The target is a protease from Pseudonocardiaceae, or possibly one domain of it: MRNRLLGLALAAGGTLLLVGATPANAASEPATESNPSASALVLTSNPGEEVSPFARSVALTCQPAGGTHPEPVFACNELASVDGDINKLDVRTDQACTFIYAPVTVTATGVWDGRKVEYKETFPNDCVLTSYTGHVFRF

The starting design is a 91-residue minibinder: MLEKYNKMSKKEKEKVGKEMLKEIVALHKKYGEELSEIEKKQFIETFVKNFDSAEELMIAIAMAKFDDEEKREKFLKELREIFKKYRKMLQ

Predicted complex (target, then binder):
Amino acid sequence: MRNRLLGLALAAGGTLLLVGATPANAASEPATESNPSASALVLTSNPGEEVSPFARSVALTCQPAGGTHPEPVFACNELASVDGDINKLDVRTDQACTFIYAPVTVTATGVWDGRKVEYKETFPNDCVLTSYTGHVFRF
Amino acid sequence: MLEKYNKMSKKEKEKVGKEMLKEIVALHKKYGEELSEIEKKQFIETFVKNFDSAEELMIAIAMAKFDDEEKREKFLKELREIFKKYRKMLQ
């Protein structure tokens, strides 16, 4: 009789552990049960193609909306529409933008609903940034 | 609630926020972590605007920094005690 401890100590799917005689009750993902439902990000924006130590920054807190962001309710609602996955933001798809290359680099670091957020993107100009991300990086 | 905090000027809140930040930085060091200059700046600016938002921000930063669940829970417990102390002082 062999125990099948391998494969079941799996990273698989945050599933709760098997009901075995083993005390292998590893919490699969504390982010869903034992973690606070925090939603707060430090957001940065700077000209150029690289992150700058002189970036403009704000704090955005959500549920409730707040922080130092100038429009936290709009930004939080936009993030909520994509469950905090900033890569999926596309709030103004019909906006016409110039082709002028004036790059802006943005970052977001923190958590959304207990999940870690780590995001960096360079946009070709402010118009394109706003067309994708709406109010989130508009500070 | 937080009557003293709400009556404080921006400069008074900045002074208290800097005192809190010293404790929060020391707590990070105790657990082998550091705050960035941007994180420190955002704590002060957020604290000046809203006490509860500053607490939420620091919890979120800790959630992102600490991968070890046991270490994170111990850190968060002490972090909340810092906020509880100042909340009581600023009622």

The site lies on the target strands carrying A40, V42, T44 and S57 through C62, together with nearby loops. From binder helix 3, I38 rests against target T44, and Q42 hydrogen-bonds to target S57, A59 and T68. From helix 4, L57, A60, I61 and A64 meet target A59, A40, V42 and G110, respectively. Every structure and binding outcome here is a computed prediction, not a measurement.

Trial 1 concerns the binder swaps Q42E and E56Q, which together are predicted to help binding. At position 56, a glutamate that only grazes the target becomes a glutamine bonded to the backbone of target S39 and C62, plausibly because an amide can donate hydrogen bonds as well as accept them. Binder E42 loses the bond to the target S57 backbone but keeps the others, and binder K41 gains a bond to that serine. This variant becomes the current lead.

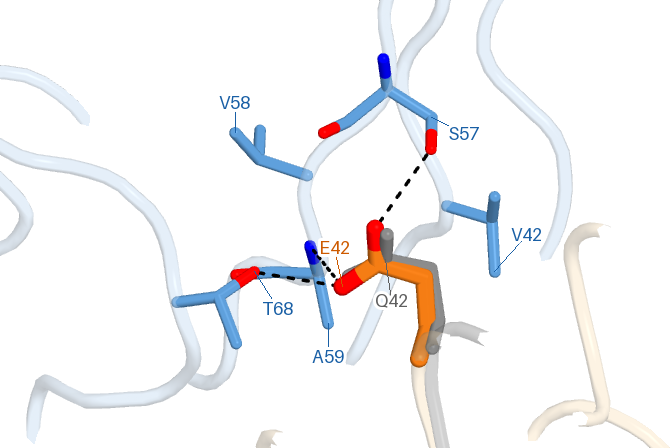
Q42E beside target S57, V58, A59 and T68, with the old side chain gray, the new one orange and target residues blue. These views use one predicted model apiece and draw its polar contacts as dashes; the discussion ignores those that don't recur across predictions.

Applied to this lead in trial 2, N50D and K84E are predicted to benefit binding. Neither position, one in a loop and one in helix 5, has a lasting target contact before or after, so contacts do not explain the gain. Both swaps are carried forward.

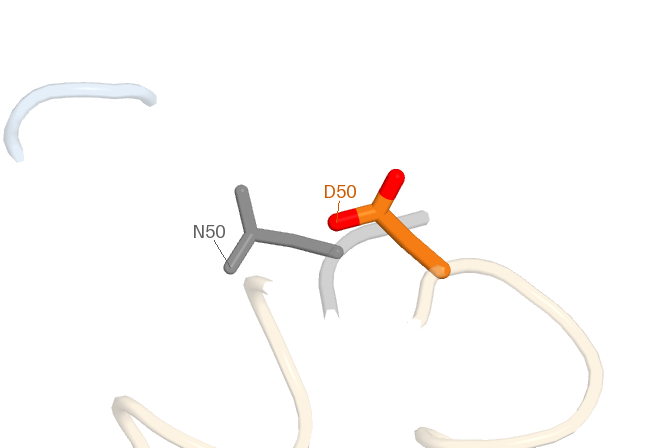
N50D, with no target residue near enough to draw.

When I38S is modeled in trial 3, the complex is greatly destabilized. Isoleucine lies against target T44, whereas serine only brushes target V42, T44 and S57, and the binder shifts. A new bond from binder K41 to the target S57 backbone apparently cannot replace the lost nonpolar bulk. I38 stays.

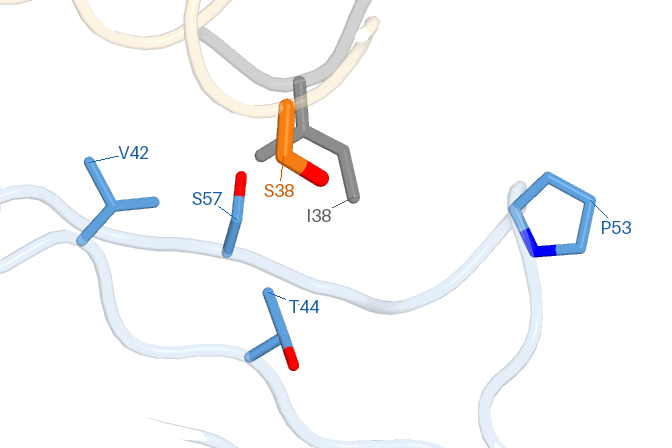
I38S with target V42, T44, P53 and S57.

Following T46Q in trial 4, the complex is predicted to be much less stable. Threonine, in helix 3, skims target A59, G67 and T68, while the longer glutamine presses on G67. Binder K49 gains a backbone bond to that glycine, but the binder moves, suggesting that the extra length fits poorly. The swap is dropped.

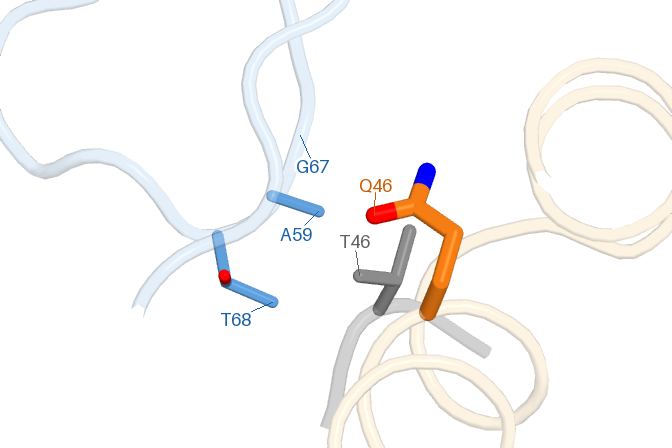
T46Q with target A59, G67 and T68.

For I61W, trial 5, the computed effect on binding is strongly unfavorable. Both side chains contact target V42, and binder K49 gains a bond to the target G67 backbone, so no lost contact accounts for the result. The broad indole may simply fit against valine less well. I61 is retained.

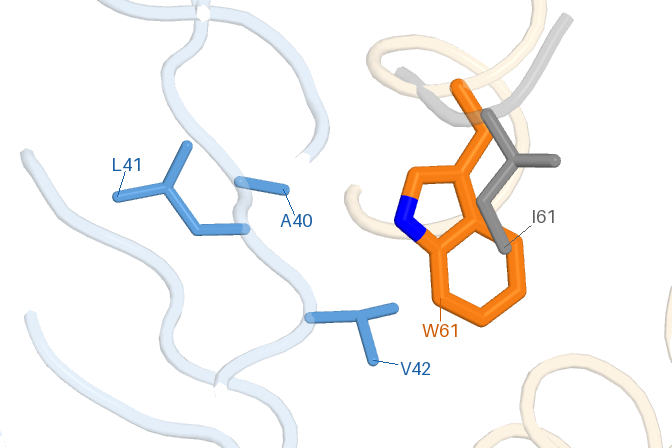
I61W with target A40, L41 and V42.

Trial 6 concerns S53A, which is predicted to help binding. Serine, in helix 4, lightly touches target T61 and G67, and alanine only T61. Removing a hydroxyl with no bonding partner on the target may make this edge easier to bury, though such faint contacts are weak evidence. A53 joins the current lead.

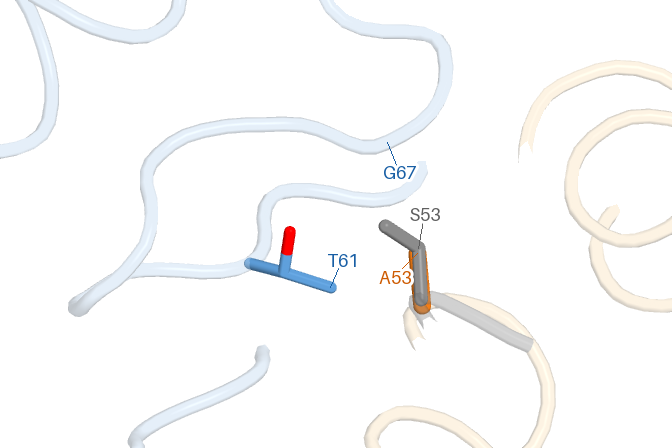
S53A with target T61 and G67.

Applied in trial 7, L57I is predicted to be about neutral for binding. Isoleucine keeps the contact with target A59 and adds T61. However, binder Q56 loses both bonds to the target backbone, and binder A64 loses its packing against target G110. Gains and losses may cancel, and L57 remains.

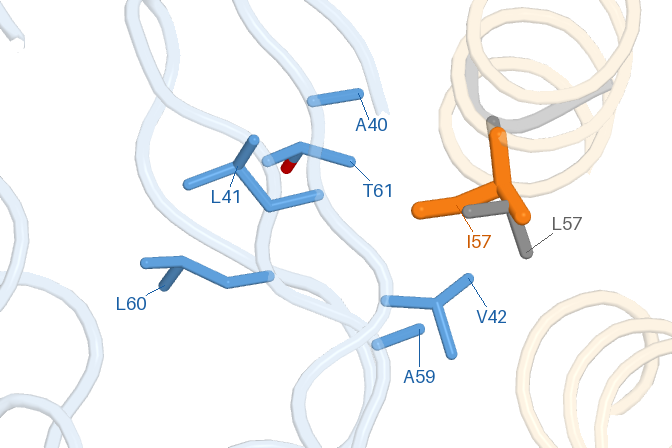
L57I with target A40, V42, A59 and T61.

When T46A and I59T are modeled in trial 8, stability is essentially unaffected. Binder A46 still grazes target T68, and binder position 59 has no persistent contact in either form. Position 46 thus seems to tolerate shortening better than lengthening. Neither swap is kept.

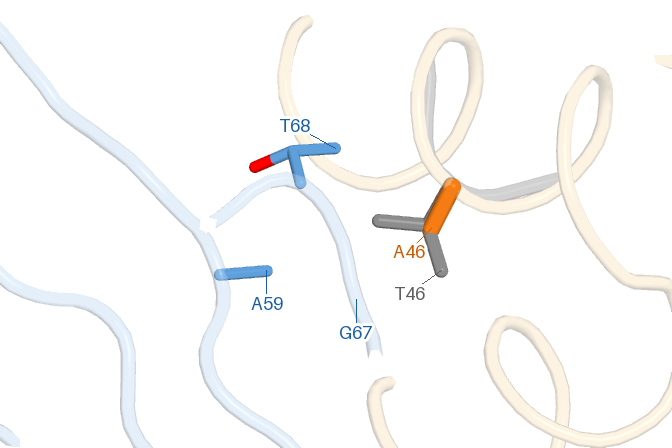
T46A with target A59, G67 and T68.

Following L57F and A64L in trial 9, the predicted complex is far less stable. In the lead, these binder positions sit against target A59 and G110, and the binder A64 backbone bonds to target K116. The variant cannot be placed reliably, so its contacts are unknown. Larger side chains probably crowd this close approach, but either could be responsible. Both are discarded.

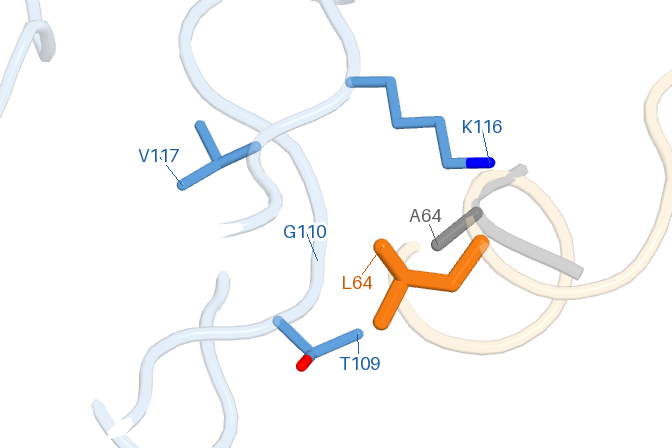
A64L laid onto the earlier design's pose, with target T109, G110, K116 and V117.

For E45W with Q56A, trial 10, the predicted effect on binding is strongly unfavorable. Binder position 45, in helix 3, only brushes target T68 with either side chain. Alanine at 56 gives up the bonds to the target S39 and C62 backbone and the contact with T61, leaving a faint touch on A40. That loss is a plausible cause, although the swaps are not separated. The lead is unchanged.

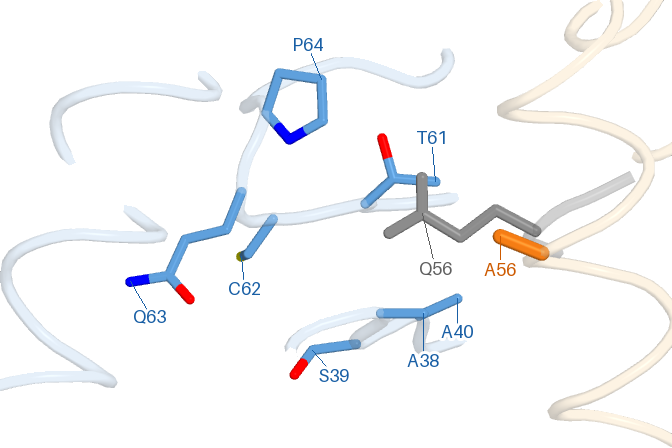
Q56A with target S39, A40, T61 and C62.

Trial 11 concerns E42Q and E45K, which are predicted to leave binding about the same. Binder Q42 regains its bond to the target S57 backbone, while binder K41 loses its bond to that residue. Binder position 45 stays marginal to target T68 despite the reversed charge. Neither swap is adopted.

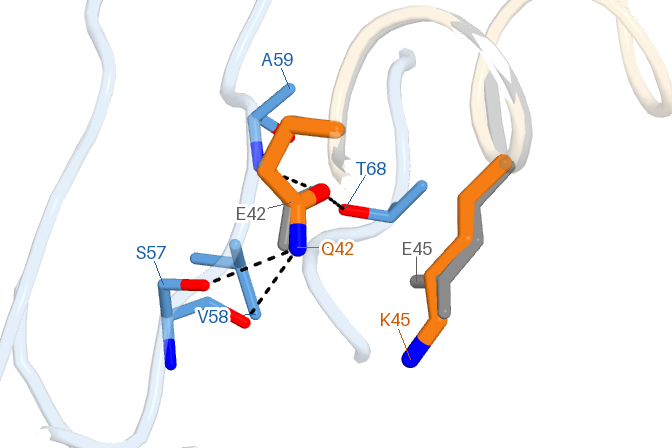
E42Q and E45K with target S57, V58, A59 and T68.

Applied in trial 12, E45R is predicted to be roughly neutral for binding. Where glutamate hardly reaches target T68, arginine lies against it and hydrogen-bonds to both T68 and the target S57 backbone. The cost of ordering and desolvating a long, charged side chain may offset those bonds. E45 stays.

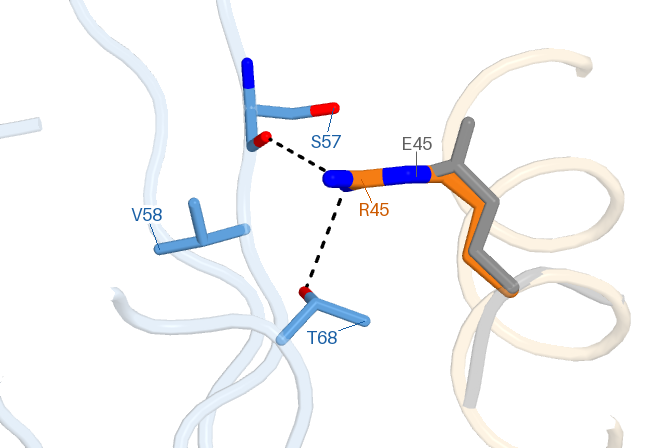
E45R with target S57, V58 and T68.

When E42Q and Q56K are modeled in trial 13, stability changes little. The bonds around target S57 trade as in trial 11. Binder K56 still lies along target T61 and bonds to the backbone of C62, with target Q63 replacing S39 as its other partner. Lysine, another long hydrogen-bond donor, seems able to stand in for glutamine. The current lead stands.

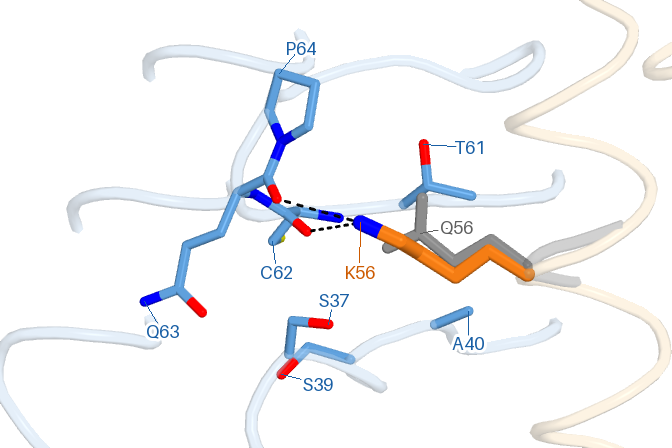
Q56K with target S39, T61, C62 and Q63.

Following A60L and D67N in trial 14, the complex is predicted to be far less stable. In the lead, binder A60 fits against target A40, and binder D67, in a loop, forms a salt bridge with target K116. No dependable placement emerges for the variant. Crowding by leucine, loss of the negative charge, or both could be the cause. Both swaps are dropped.

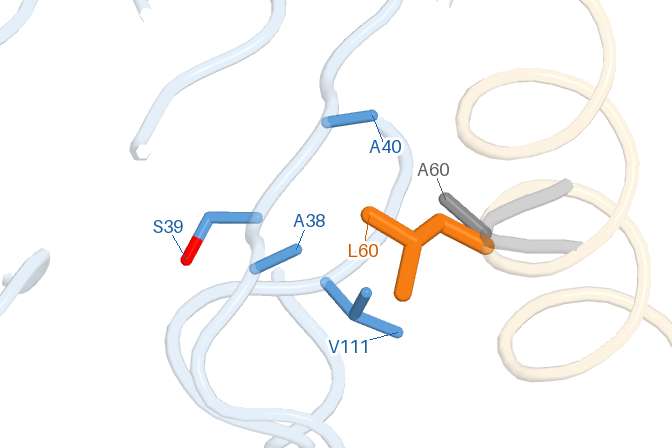
A60L laid onto the earlier design's pose, with target A38, S39, A40 and V111.

For I61K, trial 15, the computed effect on binding is strongly unfavorable. Lysine loses most of the contact with target V42, although binder A60 gains one with target V111. Taken with I61W, this suggests that the valine is best met by a nonpolar side chain of moderate size. I61 stays.

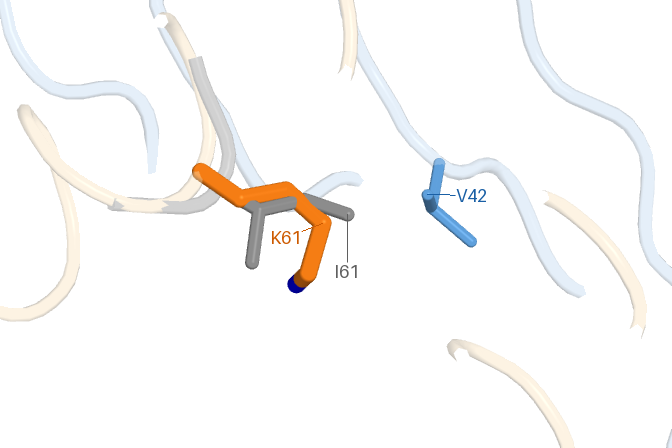
I61K with target V42.

Trial 16 concerns I38P and Q56K, which together are predicted to hurt binding severely. Proline still meets target T44, while binder K56 keeps only the backbone bond to target C62. Binder E39 and L57 gain contacts with target V42, and binder K41 bonds to the target S57 backbone. Since Q56K is tolerated in trial 13, the likelier cause is proline, which lacks a backbone NH and may distort helix 3. Neither swap is kept.

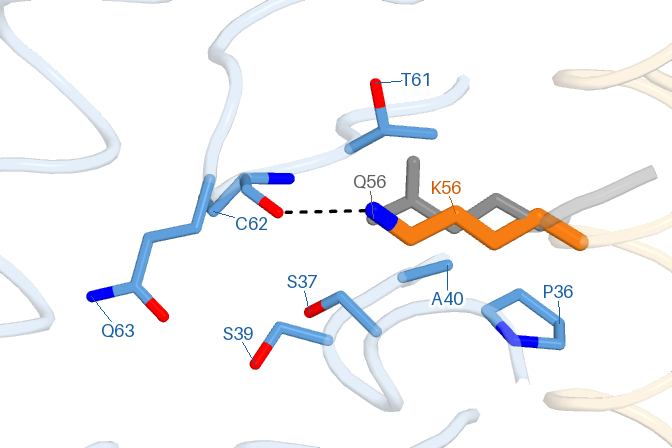
Q56K with target S39, A40, T61, C62 and Q63.

Applied in trial 17, I38E and E45Q are predicted to be highly detrimental to binding. Binder E38 leaves target T44 and only skims V42 and S57, while binder Q45 remains marginal to target T68. Binder E42 gains contact with target A59, but binder I61 loses its packing with target V42 and binder D67 its salt bridge. Because position 45 accepts lysine and arginine, a charge replacing the nonpolar I38 is the more probable cause. The lead is retained.

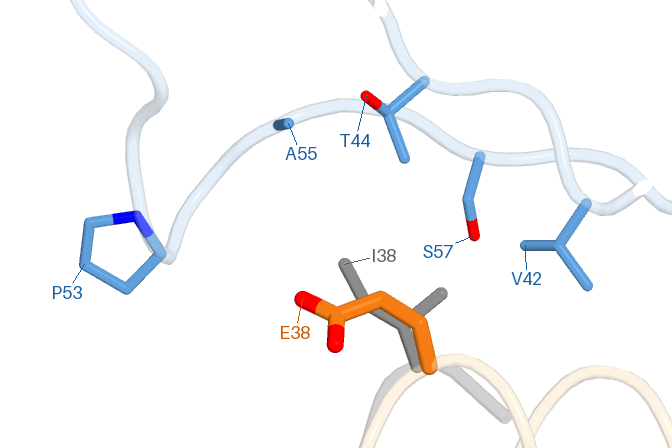
I38E with target V42, T44, P53, A55 and S57.

When E42Q is modeled alone in trial 18, stability is about the same. Glutamine adds a bond to the target S57 backbone and contact with target A59, while binder K41 loses its bond to the serine. This even trade hints that the gain in trial 1 owes more to E56Q, though that swap is never tested alone. E42 stays.

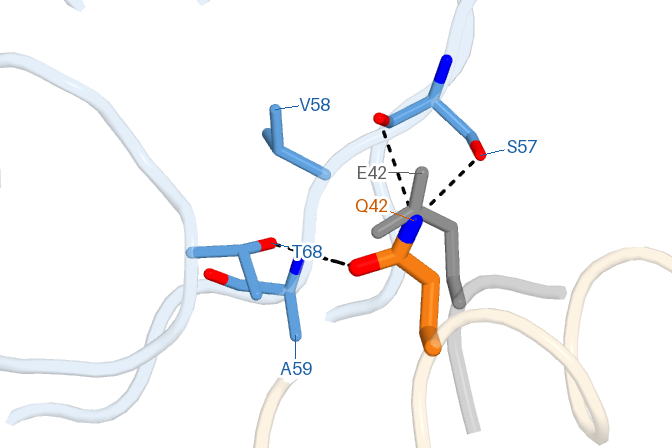
E42Q with target S57, V58, A59 and T68.

The best design carries Q42E, N50D, S53A, E56Q and K84E, and is predicted to bind far better than the start: MLEKYNKMSKKEKEKVGKEMLKEIVALHKKYGEELSEIEKKEFIETFVKDFDAAEQLMIAIAMAKFDDEEKREKFLKELREIFEKYRKMLQ

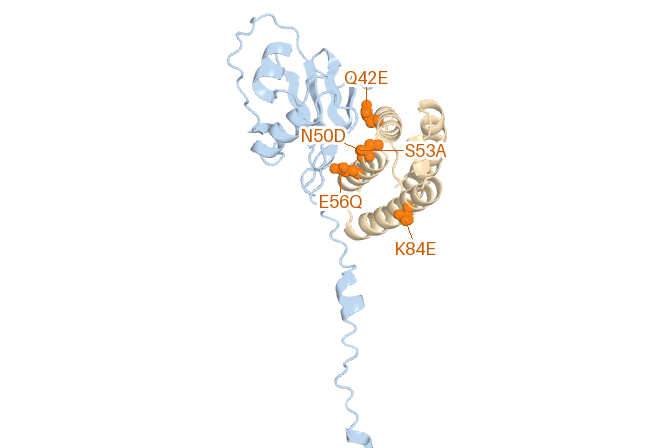
The whole final complex, with the target pale blue, the binder pale orange and side chains that differ from the start as orange spheres.

For this target, the predictions favor a close-fitting nonpolar face flanked by hydrogen bonds. On the binder, that means isoleucine at 38 and 61 against target T44 and V42, and leucine or isoleucine at 57 against target A59. Position 42 takes glutamate or glutamine to bond with target S57, A59 and T68, and position 56 suits a long donor, glutamine or lysine, that reaches the target backbone around C62. Paired swaps give less certain support for small residues at 60 and 64 and an acid at 67 facing target K116. Binder A53 and the D50 and E84 pair are favored with little or no contact, whereas extra bonds from position 45 bring no clear gain. The predictions argue against serine, glutamate or proline at 38, glutamine at 46, tryptophan or lysine at 61, and probably against shortening 56 or adding bulk along the contact face of helix 4.